The nanobody covered a surface made mostly of loops on an SMI1/KNR4 family protein from Streptococcus, with neighbouring strands and helices supplying the rest. Structures and effects on binding were all computed, and none was measured. Residues are numbered sequentially along each chain, not by an antibody scheme.

The target, possibly one domain of the full protein: MSKISDELKLISGLEATKGANDEQILKAQNKLTIKFSTDYIDYLREFGVVNFFGTEWQGLNGPEYLNVVKSTLEARETYPDFPVNMFILEDLGFDGILILLDTNGSVFEWQYGSCKKLYSNMSEYLKECVARKE

The starting nanobody: EVQLVESGGGLVQAGGSLRLSCVASGIISSSRWMAWYRQPPGNERDWVATIQNDRTDYADSVKGRFTVSRDNAKNTLYLQMNSLEPEDTATYYCWDFRSRIWGQGTLVTVSS

The predicted pose of the binder on its target:
């Protein structure tokens, strides 16, 4: 299985920020009091944030609405039952649906207290995102 | 191949205004996701403003004071900065999210 960053590089028309350095990643983990999964760290180091095929993944070094720290802290403040060991990968922008990651890289759908595991890793979720291409 | 050249920086007193320009070569469409970033002395580059199609977005620290725009006929991205504060002192860079390149930057110094 190739790294998530290598898989993302294959996407035609990918848009991204500058990758985050180790100090930025450490600060983000400290602010969230959570450890990022290995594949999410790989993604942050290479890209910061990405945009492709109507998909916007949160991370670092991008616009504030795609800042994983800001978005996750705001969700924790807004929703008392927001999972404490998860962080936001993608806000779908409708129906209050958030795509979350846990510390092991498993992918969840969260909607107003309902939390459902979708995939075991970001690479499996990426296949769904790539399918959004028309 | 895209190249970005920033200009318009300089020394300005607090409360003043500046307009920064970023001239892009290599054809940039109106749909292109582009941004202004700034790097205060001794700090990381921070996002300032983004423009994508007809959508603009701003960092909380600059909302209401800064305006990002573009002139597609001139392949130029602008940042209008009003009500400048000493905390706005930084080297300002434009960024193209597709090619993932920086310009050389333009220094803005805001004196009190």
């Amino acid at each position: 299985m190739s790294k998530i960053s290598d898989e993302l590089k294959l996407i035609s028309g990918l848009e991204a920020t500058k990758g985050a350095n180790d100090e930025q990643i450490l600060k983000a983990q400290n602010k969230l009091t959570i450890k990022f999964s290995t594949d999410y760290i790989d993604y942050l180091r290479e890209f910061g944030v990405v945009n492709f095929f109507g998909t916007e993944w949160q991370g670092l070094n991008g616009p504030e609405y795609l800042n994983v720290v800001k978005s996750t802290l705001e969700a924790r403040e807004t929703y008392p039952d927001f999972p404490v060991n998860m962080f936001i990968l993608e806000d779908l922008g409708f129906d209050g649906i958030l795509i979350l990651l846990d510390t092991n890289g498993s992918v969840f759908e969260w909607q107003y207290g309902s939390c459902k595991k979708l995939y075991s890793n970001m690479s499996e979720y990426l296949k769904e995102c790539v399918a959004r291409k028309e | 191949e895209v190249q970005l050249v920033e200009s318009g920086g300089g020394l300005v007193q607090a409360g003043g205004s500046l307009r920064l320009s970023c001239v892009a070569s290599g054809i940039i469409s109106s749909s292109r996701w582009m941004a202004w970033y700034r790097q205060p002395p001794g700090n990381e580059r921070d996002w300032v403003a983004t423009i994508q199609n007809d959508r603009t977005d701003y960092a909380d620290s600059v909302k209401g004071r800064f305006t990002v725009s573009r002139d597609n006929a001139k392949n130029t991205l602008y940042l209008q900065m009003n009500s400048l504060e000493p905390e706005d002192t930084a080297t300002y860079y434009c960024w193209d999210f597709r090619s993932r390149i920086w310009g050389q930057g333009t220094l803005v110094t805001v004196s009190s």

The binder's CDR3 lay along the target loop from Gly13 to Lys18, where Trp95, Phe97 and Arg100 hydrogen-bonded to the backbone. Its Arg98 and Arg100 formed salt bridges with target Glu15 and Glu46, respectively. Framework residues Tyr37, Trp47 and Asp60 met the target loop from Asn61 to Glu64, and Trp33 of CDR1 sat between the two loops. Each variant was built on the baseline, the best design up to that point, and compared with it.

What Gln52Leu and Phe97Leu did to predicted binding was weaken it greatly. In CDR2, Gln52 had only grazed target Glu15, Asn51 and Glu56, while Phe97 had lain against Glu15, Ala16 and Thr17. The variant could not be placed reliably, so neither leucine could be singled out, and both were dropped.

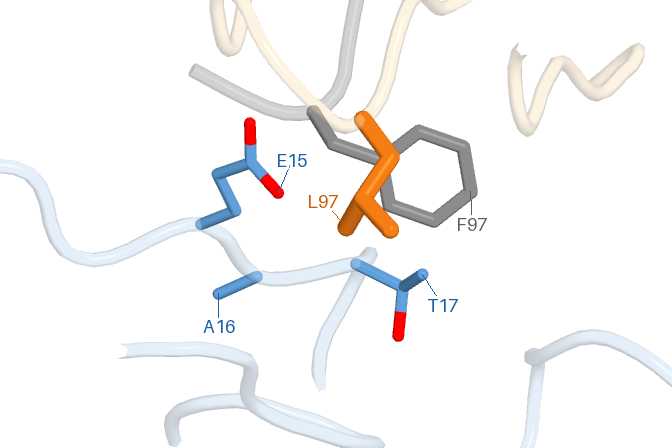
Phe97Leu beside target Glu15, Ala16 and Thr17, with the old side chain gray, the new one orange and the target's residues blue. In every panel, a dashed line is a polar contact in that particular model; only those that persist from model to model count as bonds in the text.

With Trp33Tyr and Arg100His, predicted binding came out far weaker than for the baseline. Trp33 had rested on target Glu15, Asn51, Pro63 and Leu66. No dependable pose emerged, but histidine is shorter than arginine and mostly neutral, so it probably could not keep the salt bridge to target Glu46. The baseline stood.

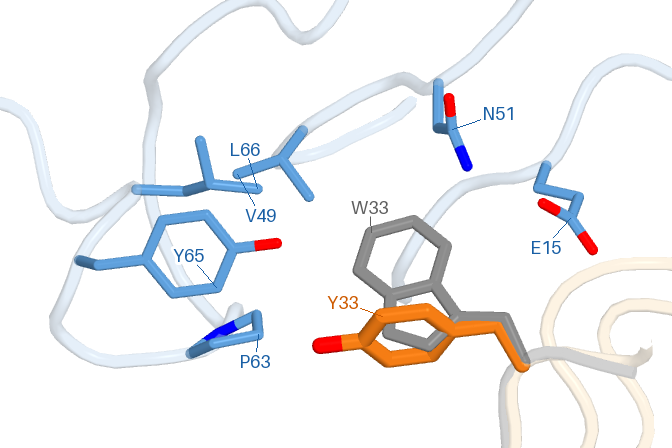
Trp33Tyr, laid onto the earlier design's pose, near target Glu15, Asn51, Pro63 and Leu66.

The modelled grip of the Trp33Met and Trp95Tyr variant was tighter than before. Met33 gave up the tryptophan's broad contact, and its backbone hydrogen-bonded to target Glu15. Tyr95 kept the hydrogen bond to the target's Ala16 backbone and the contact with Thr17, though both it and binder Trp102 came away from Lys18. Binder Phe97 now reached target Pro63. The smaller side chains may have let the binder settle more comfortably, and both were carried forward.

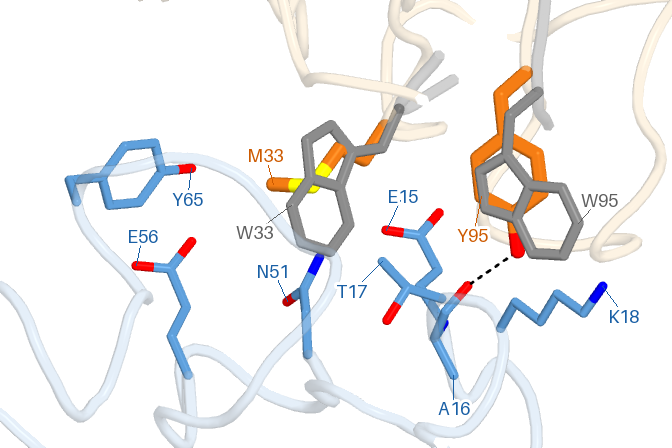
Trp33Met and Trp95Tyr, with target Glu15 to Lys18, Asn51, Glu56 and Tyr65.

If Arg55Tyr and Phe97Glu were made, binding would probably be severely compromised. Arg55 in CDR2 had formed a salt bridge with target Glu56 and leaned on Tyr65. The variant's position was uncertain, but it removed that positive charge and put an acid where Phe97 had touched target Glu15, possibly causing repulsion. Neither substitution was kept.

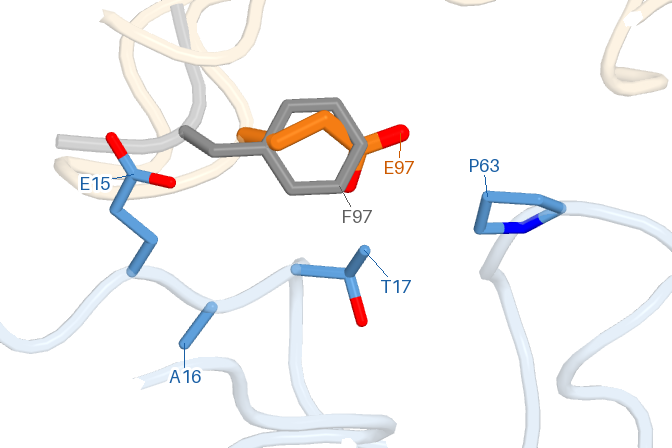
Phe97Glu, laid onto the earlier design's pose, with target Glu15, Ala16, Thr17 and Pro63.

All told, the Met33Ile and Gln52Lys variant was predicted to bind much more weakly. The backbone of Met33 and the residue Gln52 had each hydrogen-bonded to target Glu15. Lysine might seem a natural partner for that acid, yet no convincing complex formed. The old contacts did not explain why, and the pair was discarded.

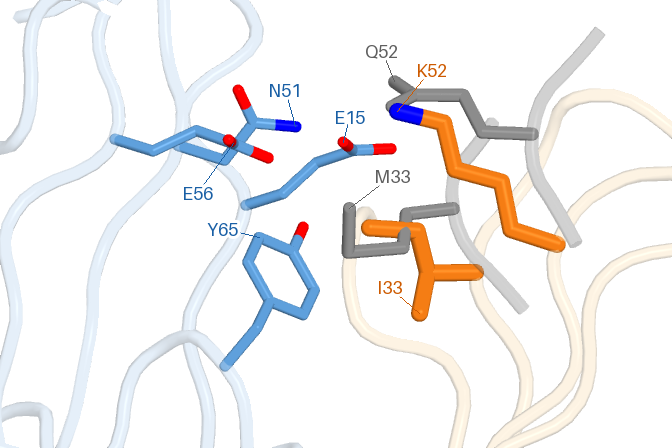
Met33Ile and Gln52Lys near target Glu15, Asn51, Glu56 and Tyr65.

What Ile28Thr and Arg32Asn did to computed binding was strengthen it. Neither isoleucine nor threonine at 28 made lasting contact with the target, and Asn32 only brushed target Glu15, as the arginine had. The contacts did not account for the gain, which may have come indirectly through the shape of CDR1. Both substitutions joined the baseline.

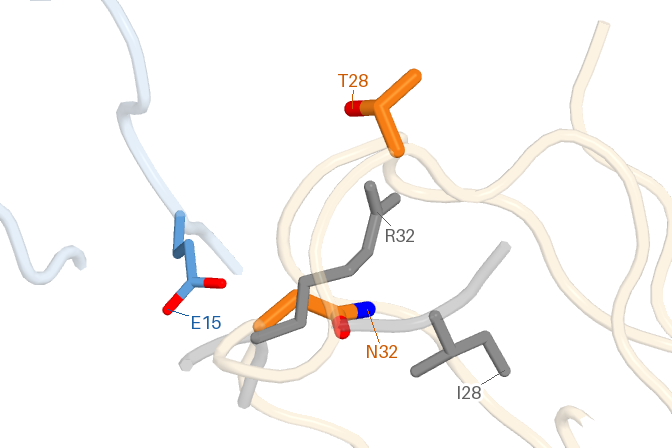
Arg32Asn and Ile28Thr, shown with target Glu15.

With Met33His and Ala59Asn, modelled binding fell far below the baseline, and the pair was rejected. Ala59 in CDR2 had been in only faint contact with target Glu64. Met33 had bonded to target Glu15 through its backbone, which histidine could in principle also do, so without a trustworthy pose the cause remained open.

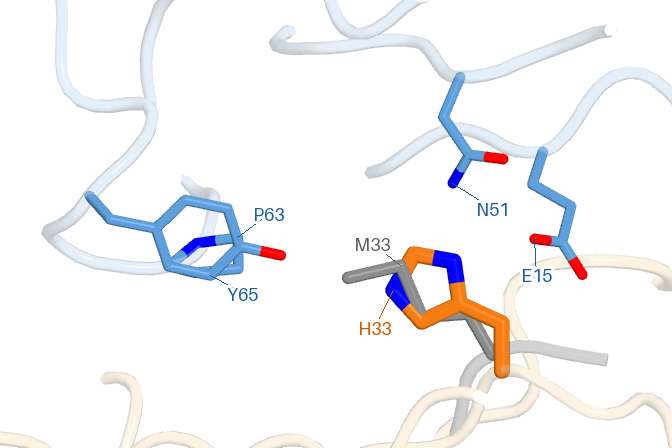
Met33His, laid onto the earlier design's pose, near target Glu15, Asn51, Pro63 and Tyr65.

The Asp57Leu and Tyr95Leu variant's predicted grip was much looser than before, and it was set aside with its pose unresolved. Asp57 in CDR2 had rested against target Tyr65. At 95, leucine had no polar group to replace tyrosine's hydrogen bond to the target's Ala16 backbone, a plausible contributor to the loss.

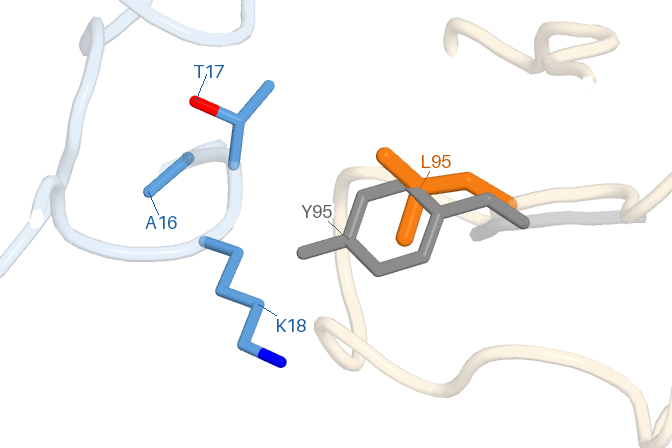
Tyr95Leu beside target Ala16, Thr17 and Lys18.

Were Arg55Ala and Phe97Ile made, binding would be expected to suffer badly. Alanine could not supply the salt bridge to target Glu56, and isoleucine replaced a flat ring lying over target Glu15 to Thr17 and Pro63 with a side chain branched close to the backbone. Either might have mattered, but no firm pose was available to tell. The baseline was unchanged.

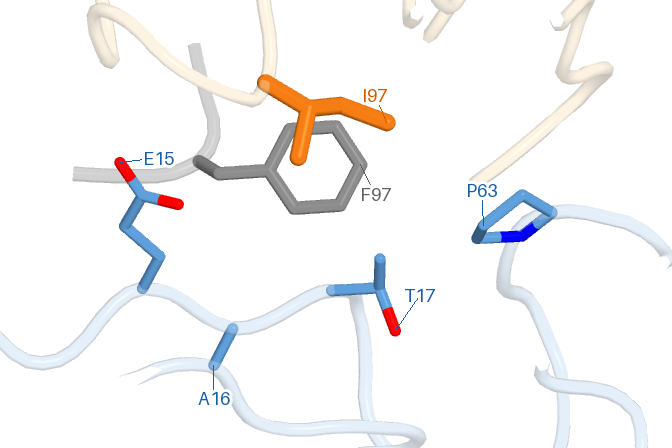
Phe97Ile with target Glu15, Ala16, Thr17 and Pro63.

Overall, the Met33Trp and Phe97Tyr variant bound more weakly in the model. Trp33 regained its contacts with target Glu15, Asn51, Pro63 and Leu66 but lacked Met33's backbone hydrogen bond. Tyr97 kept the backbone pairing with target Ala16, while no longer resting against that residue or Pro63. The two rings may have competed for room near the proline, and neither was retained.

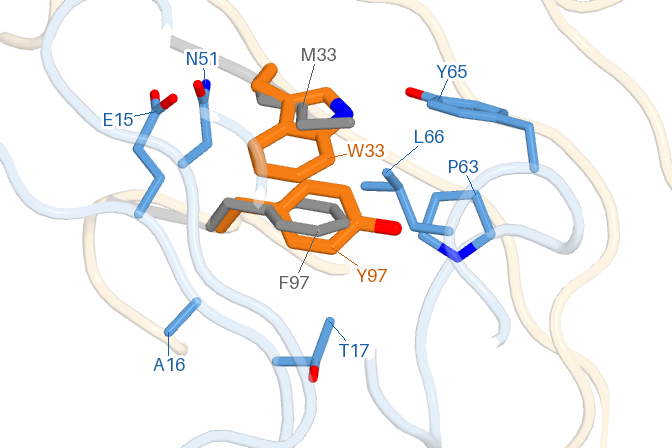
Phe97Tyr and Met33Trp, with target Glu15 to Thr17, Asn51, Pro63, Tyr65 and Leu66.

The predicted effect of Tyr95Ala and Phe97Ile was to weaken binding sharply. Together they stripped both aromatic rings from the stretch of CDR3 facing target Ala16 and Thr17, along with the hydroxyl at 95. The model found no secure placement, and the variant went no further.

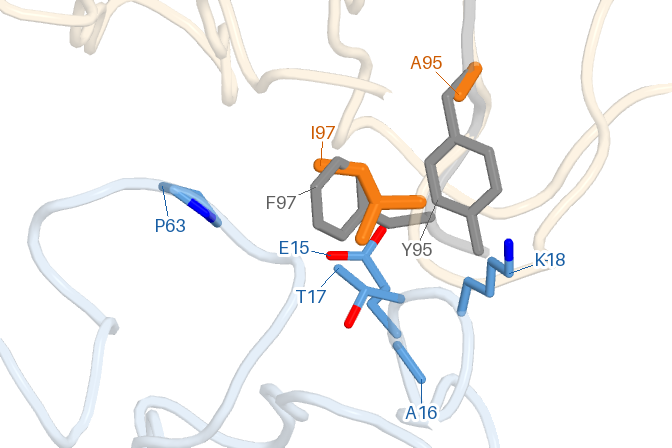
Phe97Ile and Tyr95Ala, laid onto the earlier design's pose, with target Glu15 to Lys18 and Pro63.

With Met33Trp and Tyr95Trp, computed binding came out far weaker than for the baseline. These restored the starting tryptophans in place of the residues bonded to target Glu15 and Ala16, now alongside binder Thr28 and Asn32, and no reliable pose resulted. The direction agreed with the earlier comparison of these pairs, so Met33 and Tyr95 stayed.

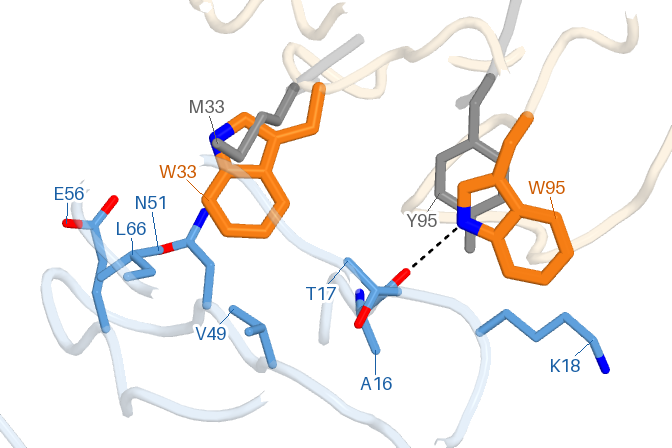
Met33Trp and Tyr95Trp near target Ala16 to Lys18, Asn51, Glu56 and Leu66.

The Arg55Leu and Tyr95Phe variant's grip was predicted to be far looser than before. Phenylalanine kept the ring that had met target Thr17 but lacked the hydroxyl for bonding to Ala16. That suggested the hydroxyl mattered, although Leu55 also removed the charge facing target Glu56 and the pose was undetermined. Both were dropped.

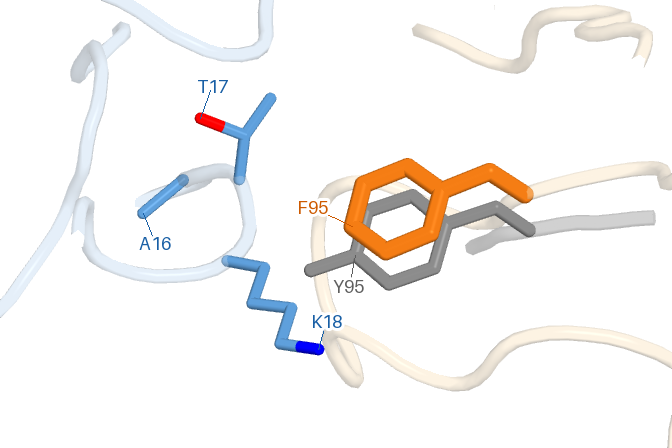
Tyr95Phe beside target Ala16, Thr17 and Lys18.

If Asn32Leu and Tyr95Ile were made, binding would probably be greatly impaired. Asn32 had merely skimmed target Glu15, whereas Tyr95 had bonded to the target's Ala16 backbone. Another nonpolar side chain at 95 was therefore the likelier cause, though the variant could not be positioned well enough to check. It was not adopted.

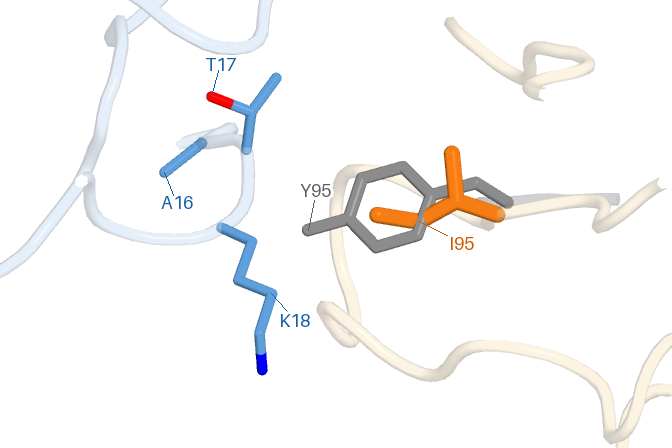
Tyr95Ile beside target Ala16, Thr17 and Lys18.

On balance, the Arg55Lys and Asp57Ser variant was predicted to bind about as well as the baseline. Ser57 still lay against target Tyr65, while Lys55 lost arginine's hold on Glu56 and Tyr65 and made no persistent contact. The salt bridge thus appeared dispensable, at least in this pairing, which cast doubt on it as the cause of earlier losses. The baseline kept Arg55 and Asp57.

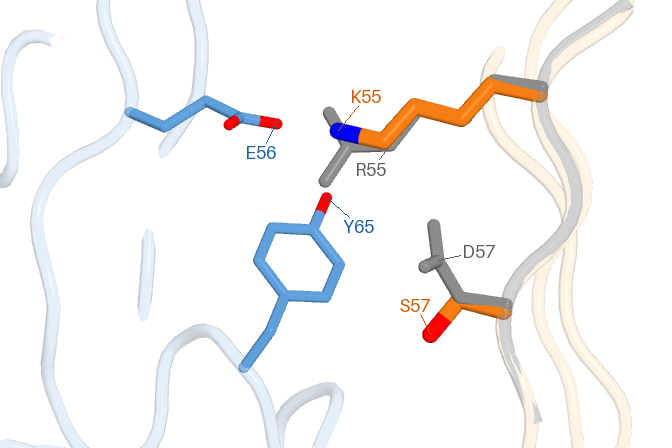
Arg55Lys and Asp57Ser with target Glu56 and Tyr65.

What Tyr58Leu and Phe97Ala did to predicted binding was strengthen it. Leu58 in CDR2 only grazed target Glu64, like the tyrosine before it. Ala97 kept the contact with target Glu15 and the backbone pairing with Ala16, but gave up the ring's other contacts. Meanwhile the framework engaged target Lys18: Tyr37 lay against it and hydrogen-bonded to its backbone, and Glu44 formed a salt bridge with it. Removing the ring may have allowed this shift, though its effect was not separated from that of Leu58. Both entered the baseline.

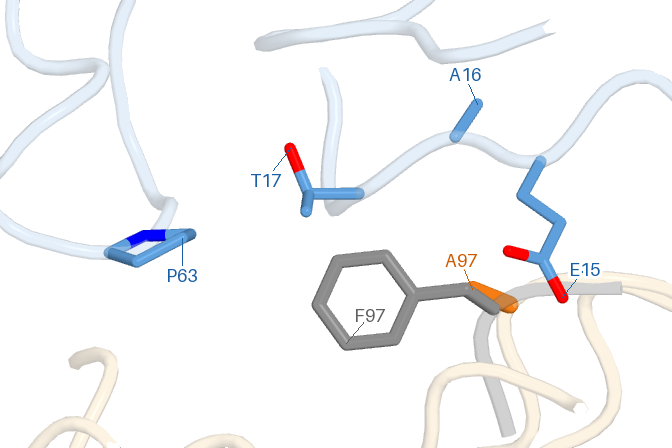
Phe97Ala with target Glu15, Ala16, Thr17 and Pro63.

With Asn32His and Ala97Arg, expected binding came out far weaker than for the baseline. Both positions had been next to target Glu15, Asn32 only marginally. Arginine offered a complementary charge but may have been too long for the space where Ala97 paired with the target backbone. No credible pose was found, and neither substitution was kept.

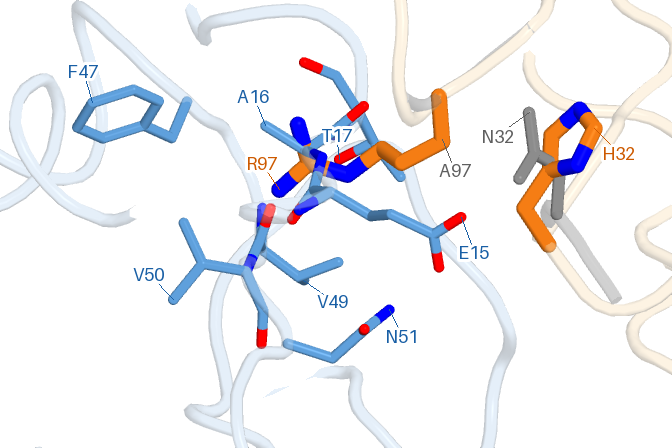
Ala97Arg and Asn32His, laid onto the earlier design's pose, near target Glu15 to Thr17, Phe47 and Asn51.

The best design overall carried Ile28Thr, Arg32Asn, Trp33Met, Tyr58Leu, Trp95Tyr and Phe97Ala. It was predicted to bind far more strongly than the starting nanobody, and its interface was modelled with confidence.

Its sequence: EVQLVESGGGLVQAGGSLRLSCVASGITSSSNMMAWYRQPPGNERDWVATIQNDRTDLADSVKGRFTVSRDNAKNTLYLQMNSLEPEDTATYYCYDARSRIWGQGTLVTVSS

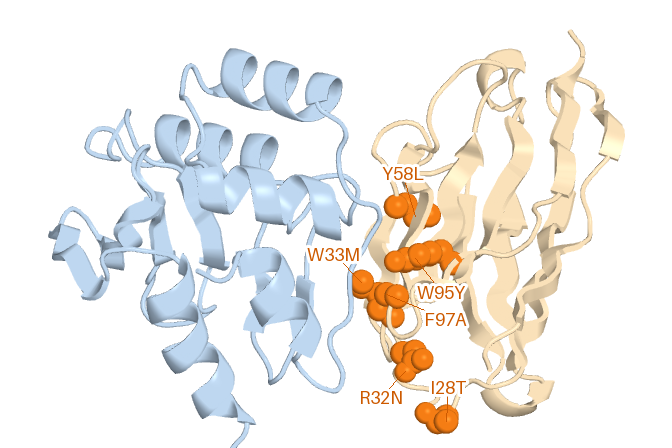
The whole final complex, with the target pale blue, the binder pale orange and the side chains that differ from the start as orange spheres.

The predictions favored a binder that followed the exposed backbone of the target's Gly13 to Lys18 loop. Binder position 95 did best with tyrosine, whose hydroxyl could reach target Ala16. Position 97 paired with that residue through its backbone, and alanine was enough there. Methionine was preferred at 33, beside target Glu15. Arg98 and Arg100 matched target Glu15 and Glu46, Tyr37 and Glu44 held target Lys18, and Trp47 covered target Gly62 to Glu64. Of these five binder residues, only Arg100 was ever varied. Binder positions 55 and 57, near target Tyr65, tolerated lysine and serine together.

The predictions disfavored nonpolar side chains at binder position 95, a return to tryptophan or other replacements of methionine at 33, and uncharged residues at 55. They also went against leucine, isoleucine, tyrosine, glutamate or arginine at 97, lysine or leucine at 52, and histidine at 100. Every substitution came paired with another, so these preferences were inferences. Taken together, they pointed to backbone hydrogen bonds, well-placed charges and modest side chains, with added bulk around target Glu15 to Thr17 best avoided.